Engineer: The target is a DNA-binding protein from Clostridium, possibly a single domain of it: MSKSTIVYKTREVAEMTKKPVATITNEIRKGNIKATKVGKEYLIPQIELYRFLGIETTPQDMDRELYIKDLENKIRVYEFKIKSLKNAIESVENVLRY

The starting nanobody, numbered sequentially along its chain, is: QVQLVESGGGLVQAGGSLRLSCAASGFAVSDANTYWYRQAPGKEREWVAAIYRVWGYTRYADSVKGRFTISRDNAKNTVYLQMNSLKPEDTAVYYCNVRRKNPSGRKEEYWGQGTQVTVSA

Folding the sequences together gives this model.
């Protein structure tokens, strides 16, 4: 994997969540937050923090996903219309040959 | 049976404040993720703020950061959206949205009927 992964220290997570550092550390020790220990510090990947908090998809990402699905449906409708027009053109061409 | 009732909308001058309420019944708000969305006439619905089940963690859209605050009162089973420094572009119908797992483990999503917020220049 060539892309950087966003990681947080326990203090950063404590600030973000407004919880004591000890609370964050306890959840790591319980196995509820998966983290990597480097020296005496835990590094918490953003994806693991979001999974723990229940943020699998942000509300903004969900709105974007809905918009993308709407566009995909519109594309399908247009593709169907194009195919129908092509079939109609072929039908006219066939009649003119005979 | 799950119900969500929004209230607190109204007409307010620019720079003013409103507090929206989303009163829930049929489940505890502490067991669910709660979101505020808004939709202006002729525009697509957009996310505004979220409060998550775990630790009451909050997130905001960039357009409202520093002006809006989402909060939760477990005793009243109500989620609030405090809106300060309101601008005319905040004019919209505001919707409460709840996402939870029911006792059988299935994911459920509920919407309120919406409350109108109108901000005059």
């Amino acid at each position: 994997m060539s892309k950087s992964t966003i990681v947080y220290k326990t203090r950063e997570v404590a600030e973000m969540t407004k919880k004591p550092v000890a609370t964050i550390t306890n959840e790591i020790r319980k196995g509820n937050i998966k983290a990597t220990k480097v020296g005496k510090e835990y590094l918490i990947p953003q994806i693991e923090l979001y999974r723990f908090l229940g943020i699998e998809t942000t509300p903004q990402d969900m709105d974007r996903e809905l918009y993308i699905k709407d566009l995909e449906n519109k594309i399908r409708v247009y593709e169907f219309k194009i195919k129908s027009l092509k079939n109609a053109i072929e039908s006219v061409e066939n009649v003119l040959r005979y | 049976q799950v119900q969500l009732v929004e209230s607190g909308g109204g007409l307010v001058q620019a720079g003013g404040s409103l507090r929206l309420s989303c009163a829930a019944s049929g489940f505890a708000v502490s067991d669910a993720n709660t979101y505020w969305y808004r939709q202006a006439p002729g525009k697509e619905r957009e996310w505004v703020a979220a409060i998550y089940r775990v630790w009451g963690y909050t997130r905001y859209a960039d357009s409202v950061k520093g002006r809006f605050t989402i909060s939760r009162d477990n005793a009243k089973n109500t989620v609030y959206l405090q809106m300060n420094s309101l601008k005319p572009e905040d004019t919209a119908v505001y919707y409460c949205n709840v996402r939870r797992k029911n006792p059988s483990g299935r994911k459920e999503e509920y919407w309120g009927q919406g409350t109108q917020v109108t901000v005059s220049a």

Analyst: The structures and binding effects here may be plausible, but all are computed rather than measured.

Engineer: With the starting design as the reference, what does Tyr52→Ile do in the binder's CDR2?

Analyst: Tyr52 rests against the target's Ile55. The edit is predicted to diminish binding, and the mutant has no reliable pose. A shorter, branched side chain may not fill the ring's place.

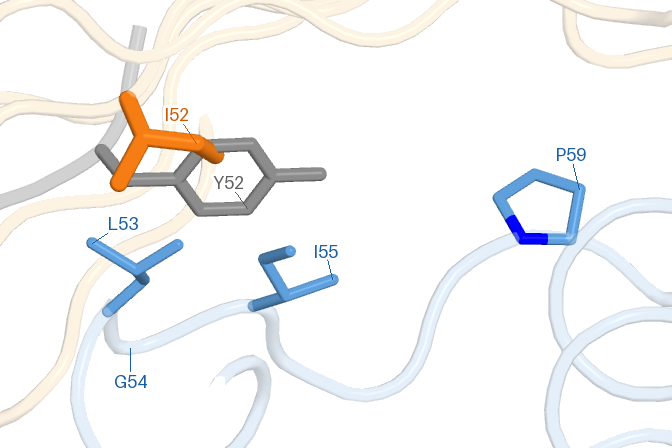
Tyr52→Ile near target Leu53, Gly54, Ile55 and Pro59, with the old side chain gray, the new one orange and target residues blue. In every panel, a dashed line is a polar contact in that particular model; the description keeps to bonds found in a majority of the models.

Engineer: What about Val54→Leu with Tyr57→Asp, both in CDR2?

Analyst: Val54 touches the target's Phe52 and Leu53, while Tyr57 covers its Met16, Thr17, Leu53 and Ile55. The pair is predicted to be very damaging, leaving the pose uncertain. A charge on that largely nonpolar patch could be costly, as could extra bulk at 54, but the effects can't be separated.

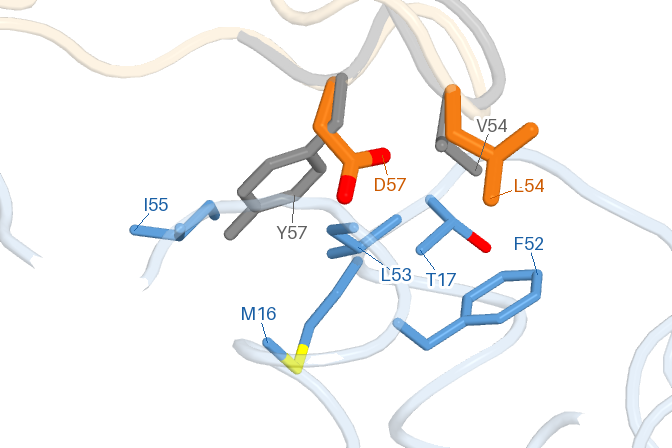
Val54→Leu and Tyr57→Asp, overlaid on the reference pose, near target Met16, Phe52, Leu53 and Ile55.

Engineer: And Tyr35→Leu in CDR1?

Analyst: Tyr35 leans on the target's Pro59. Leucine is predicted to be tolerated, with about the same result as the reference. The pose shifts and Leu35 holds no lasting contact, so the ring seems to contribute little in this design. Tyrosine stays.

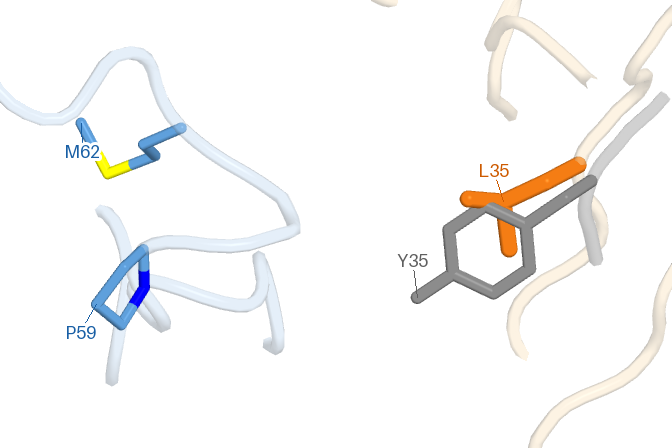
Tyr35→Leu beside target Pro59 and Met62.

Engineer: How does Tyr57→Ser fare?

Analyst: It removes the ring lying over target Met16, Thr17, Leu53 and Ile55, and is predicted to diminish binding sharply. No dependable pose emerges. Serine is uncharged, so losing the ring's nonpolar surface may be enough to do the damage.

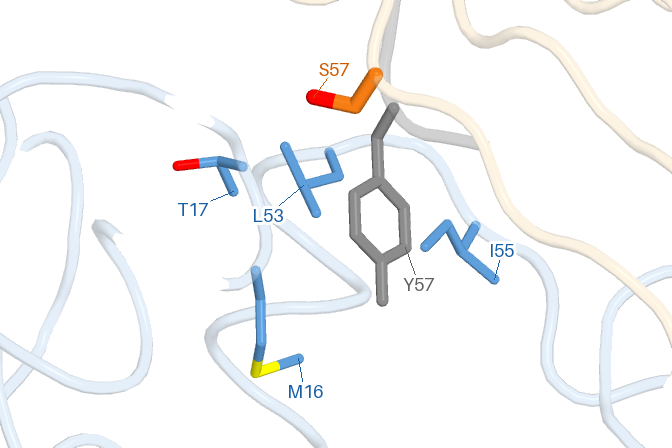
Tyr57→Ser facing target Met16, Thr17, Leu53 and Ile55.

Engineer: Suppose Tyr52→Phe is combined with Val54→Leu.

Analyst: Tyr52 meets the target's Ile55, and Val54 its Phe52 and Leu53. Together the edits are predicted to be very harmful, and the binder's placement becomes unclear. Both residues remain hydrophobic, so the missing hydroxyl, crowding by leucine, or both could be responsible.

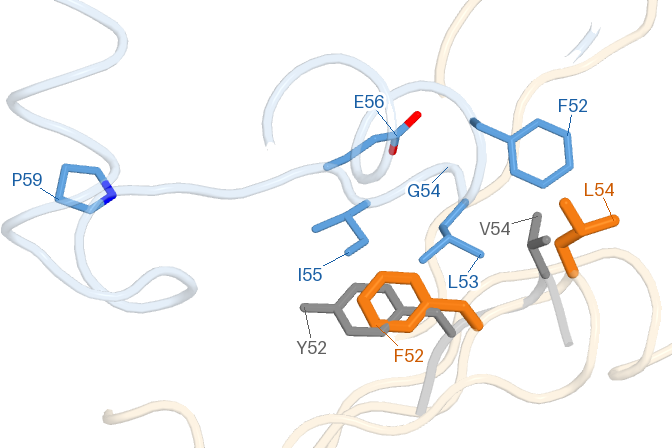
Tyr52→Phe and Val54→Leu near target Phe52, Leu53, Gly54 and Ile55.

Engineer: What happens with Tyr35→Val and Trp55→Asp?

Analyst: Tyr35 touches target Pro59. Trp55, in CDR2, nestles among the target's Thr17, Lys19, Thr23, Ile24, Glu27, Phe52 and Leu53. This mutant is predicted to be severely damaging and lacks a trustworthy pose. Aspartate would leave much of that site empty and put a negative charge near Glu27, though valine may share the blame.

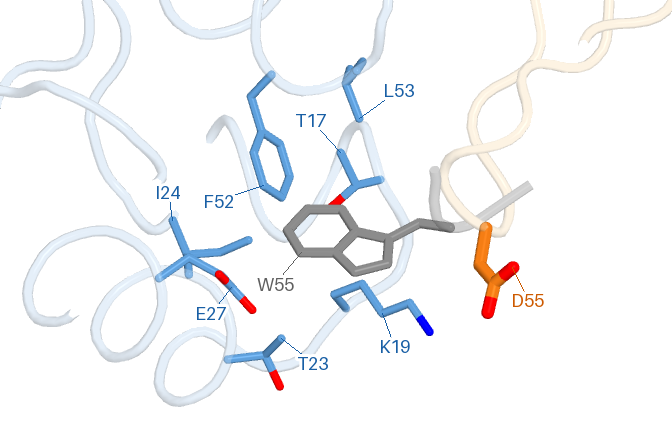
Trp55→Asp, overlaid on the reference pose, among target Thr17, Lys19, Ile24, Glu27 and Phe52.

Engineer: And Tyr52→His with Arg99→His?

Analyst: Tyr52 lies against target Ile55, and Arg99, in CDR3, against target Met62. The combination is predicted to diminish binding greatly. Without a credible pose, I can only suggest that histidine is too small and polar to replace tyrosine, too short to replace arginine, or both.

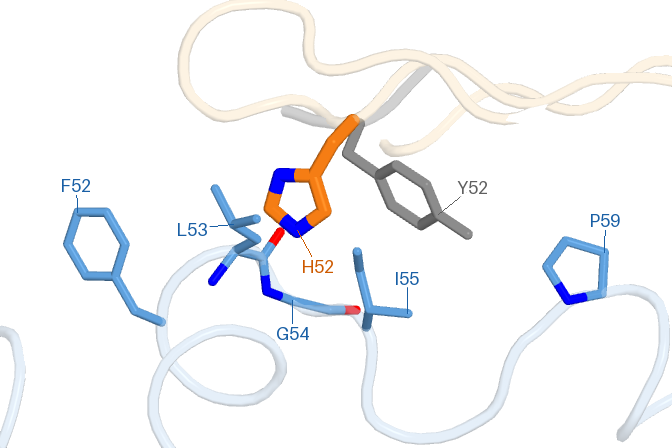
Tyr52→His, overlaid on the reference pose, near target Leu53, Gly54, Ile55 and Pro59.

Engineer: What does Tyr57→Ile give?

Analyst: The tyrosine spans target Met16, Thr17, Leu53 and Ile55. Isoleucine is predicted to be highly damaging, with no settled pose. Hydrophobicity alone appears insufficient here, and the patch may need a broad, flat ring.

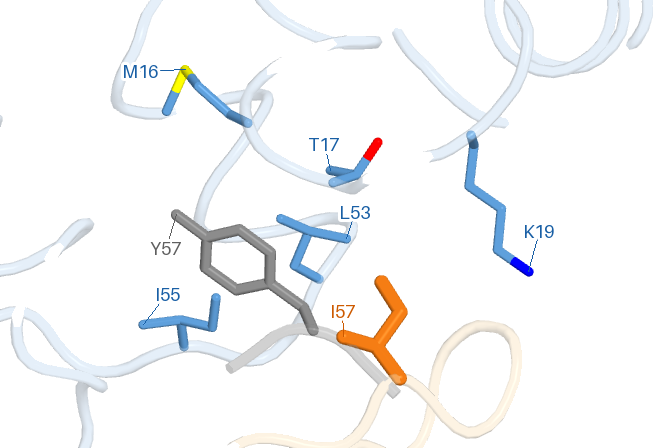
Tyr57→Ile near target Met16, Thr17, Leu53 and Ile55.

Engineer: How about Trp55→Phe?

Analyst: Trp55 occupies the site running from target Thr17 and Lys19 to Phe52 and Leu53. Although it keeps an aromatic ring, the edit is predicted to be very harmful. The pose is unresolved, but the likely lesson is that this site needs the full size of tryptophan's double ring.

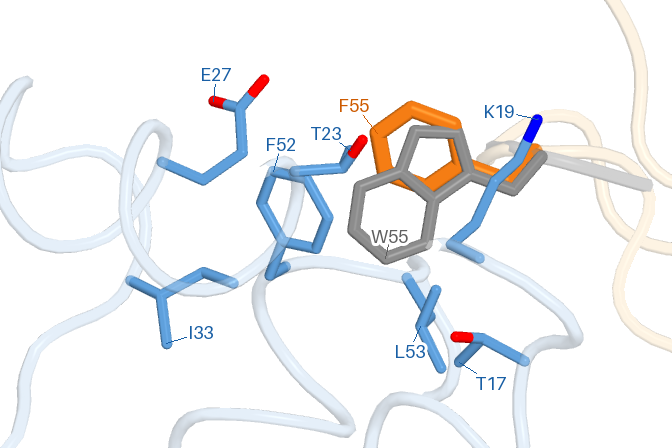
Trp55→Phe, overlaid on the reference pose, among target Thr17, Lys19, Thr23, Glu27, Phe52 and Leu53.

Engineer: And Tyr57→Phe?

Analyst: That takes the hydroxyl off the ring covering target Met16, Thr17, Leu53 and Ile55. It is predicted to be harmless, with no clear gain. Phe57 keeps the same contacts, which suggests that the ring does the work. The reference is still the starting design.

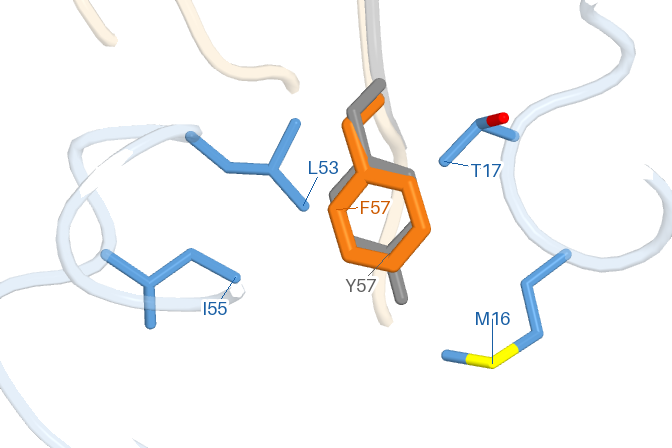
Tyr57→Phe against target Met16, Thr17, Leu53 and Ile55.

Engineer: What of Val54→Phe together with Trp55→Phe?

Analyst: Both old residues touch the target's Phe52 and Leu53, and Trp55 reaches on to Ile24 and its neighbours. The pair is predicted to diminish binding heavily, and no convincing pose forms. Trp55→Phe was very harmful alone, and an extra ring next door does not appear to compensate.

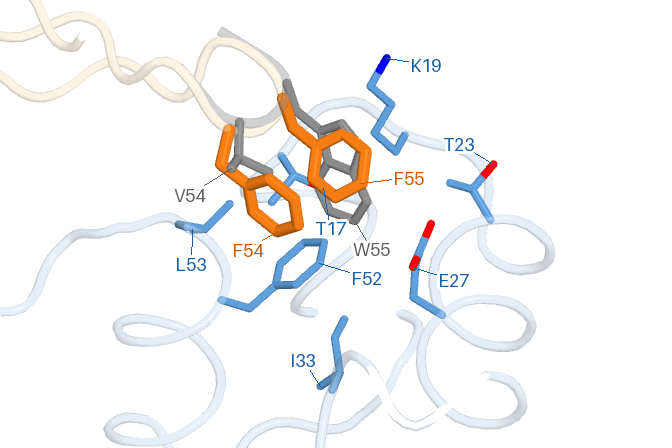
Val54→Phe and Trp55→Phe, overlaid on the reference pose, near target Thr17, Glu27, Phe52 and Leu53.

Engineer: Take Tyr35→Thr with Val54→Ser.

Analyst: Tyr35 contacts target Pro59, and Val54 target Phe52 and Leu53. These edits are predicted to be harmful, with the pose left in doubt. Small polar side chains probably give up nonpolar contact, though neither edit's share is known.

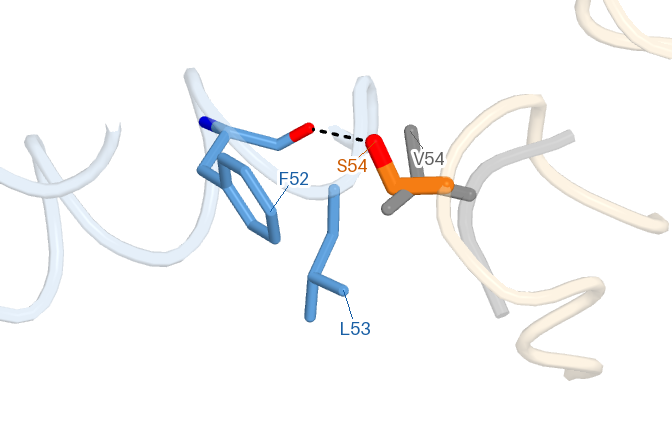
Val54→Ser beside target Phe52 and Leu53.

Engineer: What about Asn33→Gln in CDR1 with Arg59→Trp in CDR2?

Analyst: Asn33 only grazes the target's Gly54, and Arg59 lies along its Ile55. The pair is predicted to boost binding, and becomes the reference. Gln33 still just brushes Gly54, while Trp59 settles against target Tyr50, Thr58 and Pro59. The pose shifts, bringing the binder's framework Tyr37 onto target Leu66, and binder Arg99 and Glu109 form salt bridges with target Glu65 and Lys69, respectively. The large ring may encourage this seating, but neither edit is isolated.

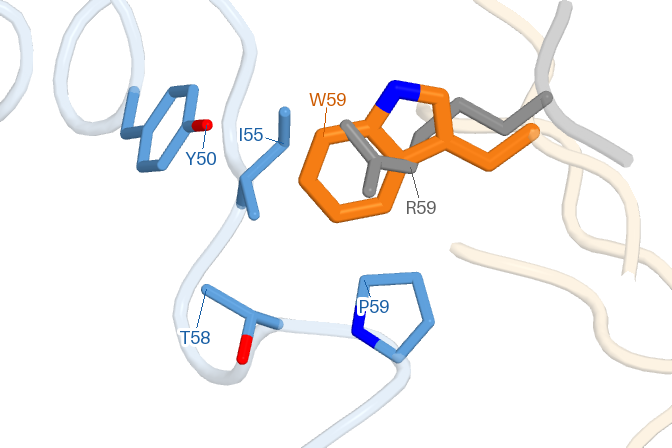
Arg59→Trp near target Tyr50, Ile55, Thr58 and Pro59.

Engineer: On that reference, what does Tyr35→Phe do?

Analyst: Tyr35 now sits against target Met62. Removing its hydroxyl is predicted to be advantageous, so the edit is kept. Phe35 touches both Met62 and Thr57 of the target. Binder Gln33 gains contact with target Glu56, including a hydrogen bond to its backbone, although binder Lys107 loses its salt bridge to that residue. A plain ring probably fits more closely here.

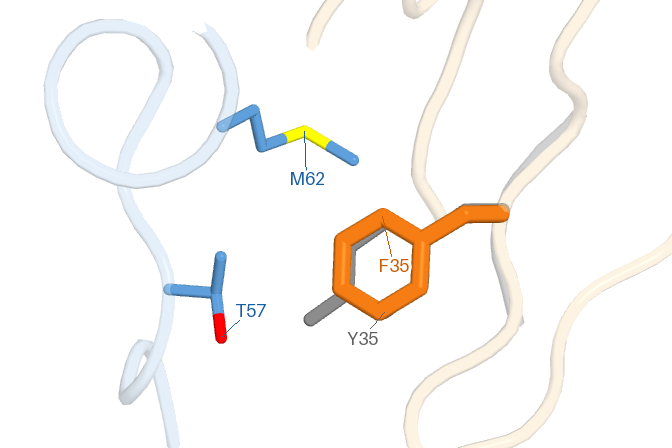
Tyr35→Phe beside target Thr57 and Met62.

Engineer: And Tyr52→Phe on its own?

Analyst: In this reference, Tyr52 rests on target Ile55 and hydrogen-bonds to the backbone of target Thr57. The edit is predicted to diminish binding. Phe52 still meets Ile55, but the hydrogen bond is gone, and binder Phe35 loses touch with Thr57. This hydroxyl seems to hold the target's loop against the binder, so Tyr52 stays.

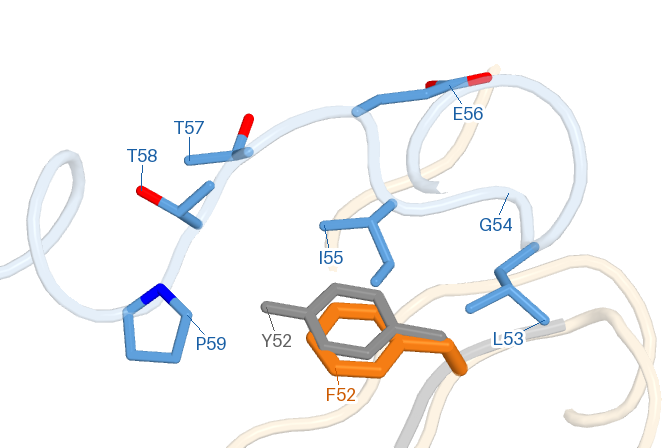
Tyr52→Phe along the target loop containing Gly54, Ile55, Glu56 and Thr57.

Engineer: How does Tyr57→Phe fare alongside Glu109→Val in CDR3?

Analyst: Tyr57 still covers target Met16, Thr17, Leu53 and Ile55, and Glu109 now lies close to the like charge of target Glu65. The pair is predicted to be helpful, and both edits carry forward. Phe57 preserves the ring's contacts, while Val109 has no persistent partner. Since Tyr57→Phe alone made little difference earlier, relief of charge repulsion is a plausible reason, though that comparison involved a different reference.

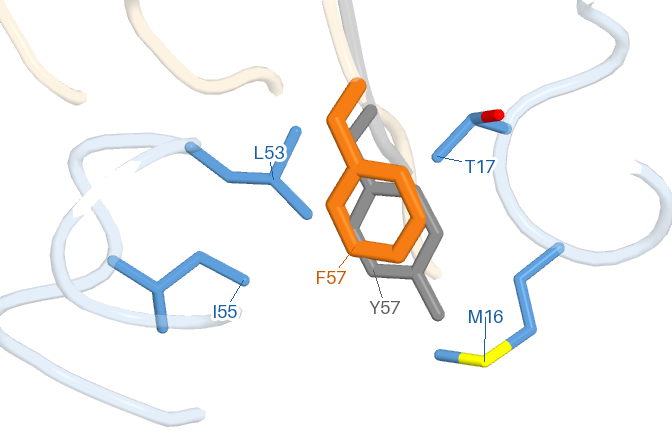
Tyr57→Phe over target Met16, Thr17, Leu53 and Ile55.

Engineer: What about Gln33→Asn, Arg53→Thr and Asn97→Leu, one in each CDR?

Analyst: Gln33 touches target Glu56 and hydrogen-bonds to the backbone there and at Thr57. Arg53 skims target Leu53 and Gly54, and Asn97 hardly reaches target Met62. The trio is predicted to boost binding, giving a new reference. The restored Asn33 bonds to the target backbone at Gly54, Glu56 and Thr57, Thr53 remains peripheral, and Leu97 meets target Leu66.

In the binder's framework, Tyr37 gains hydrogen bonds to the side chain and backbone of target Asp63, Arg45 forms a salt bridge with target Asp70, and Glu44 no longer sits near that same acid. Better fit along both the target's loop and its helix could explain the gain, but no single edit can be credited.

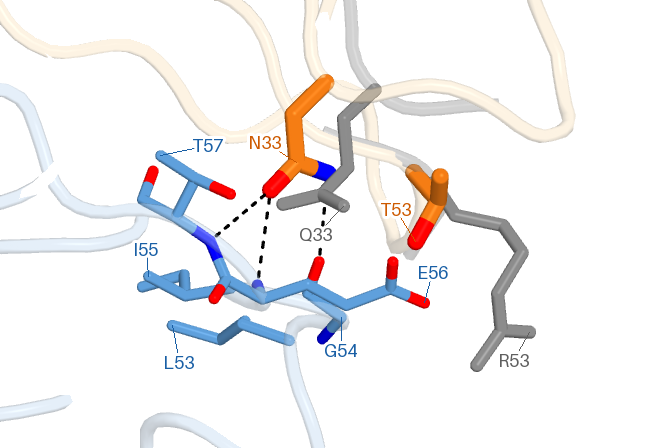
Gln33→Asn and Arg53→Thr near target Leu53, Gly54, Glu56 and Thr57.

Engineer: And Leu97→Ser with Val98→Ala in CDR3?

Analyst: Leu97 presses on target Leu66, while Val98 makes only glancing contact with target Met62. This mutant is predicted to be very damaging, so neither edit is kept. Ser97 merely brushes Met62, and Ala98 holds no stable contact. Binder Arg99 gains a hydrogen bond to target Thr57, but Asn33 loses its bonds to the backbone of Glu56 and Thr57, and Phe35 comes off Thr57. Shrinking these side chains may both remove hydrophobic contact and unsettle the neighbouring CDR1.

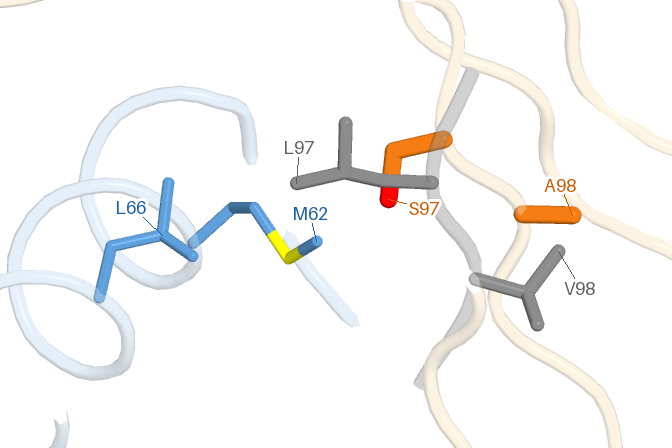
Leu97→Ser and Val98→Ala near target Met62 and Leu66.

Engineer: Which design comes out best overall?

Analyst: The one carrying Tyr35→Phe, Arg53→Thr, Tyr57→Phe, Arg59→Trp, Asn97→Leu and Glu109→Val. It is predicted to bind far better than the starting design, with a confidently modelled interface.

Its sequence is: QVQLVESGGGLVQAGGSLRLSCAASGFAVSDANTFWYRQAPGKEREWVAAIYTVWGFTWYADSVKGRFTISRDNAKNTVYLQMNSLKPEDTAVYYCLVRRKNPSGRKEVYWGQGTQVTVSA

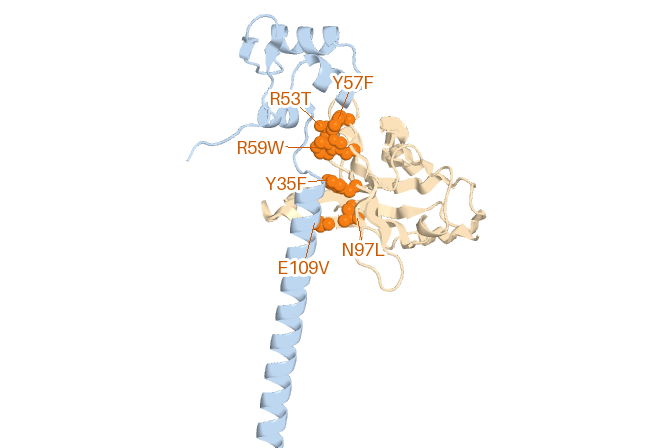
The whole final complex, with the target pale blue, the binder pale orange and the side chains that differ from the start as orange spheres.

Engineer: So what does this target want from a binder?

Analyst: The predictions favor a hydrophobic CDR2 over the target's Met16, Thr17, Phe52 and Leu53: tryptophan at binder position 55, a flat aromatic ring at 57, and valine at 54, although that valine is only ever changed alongside another residue. Along the target's loop from Gly54 to Pro59, they favor Tyr52 and Asn33 for backbone hydrogen bonds, with the rings of Phe35, Trp47 and Trp59 lying against it.

On the target's helix, Met62 and Leu66 suit nonpolar contact, supplied in the final model by binder Tyr37, Leu97, Val109 and Trp111. Complementary charges border that patch, pairing binder Arg99 with target Glu65, Glu108 with Lys69, and Arg45 with Asp70.

The predictions argue against shrinking Trp55, losing the ring at 57 or removing Tyr52's hydroxyl. Less directly, they discourage an acidic side chain near target Glu65 and trimming binder positions 97 and 98 together.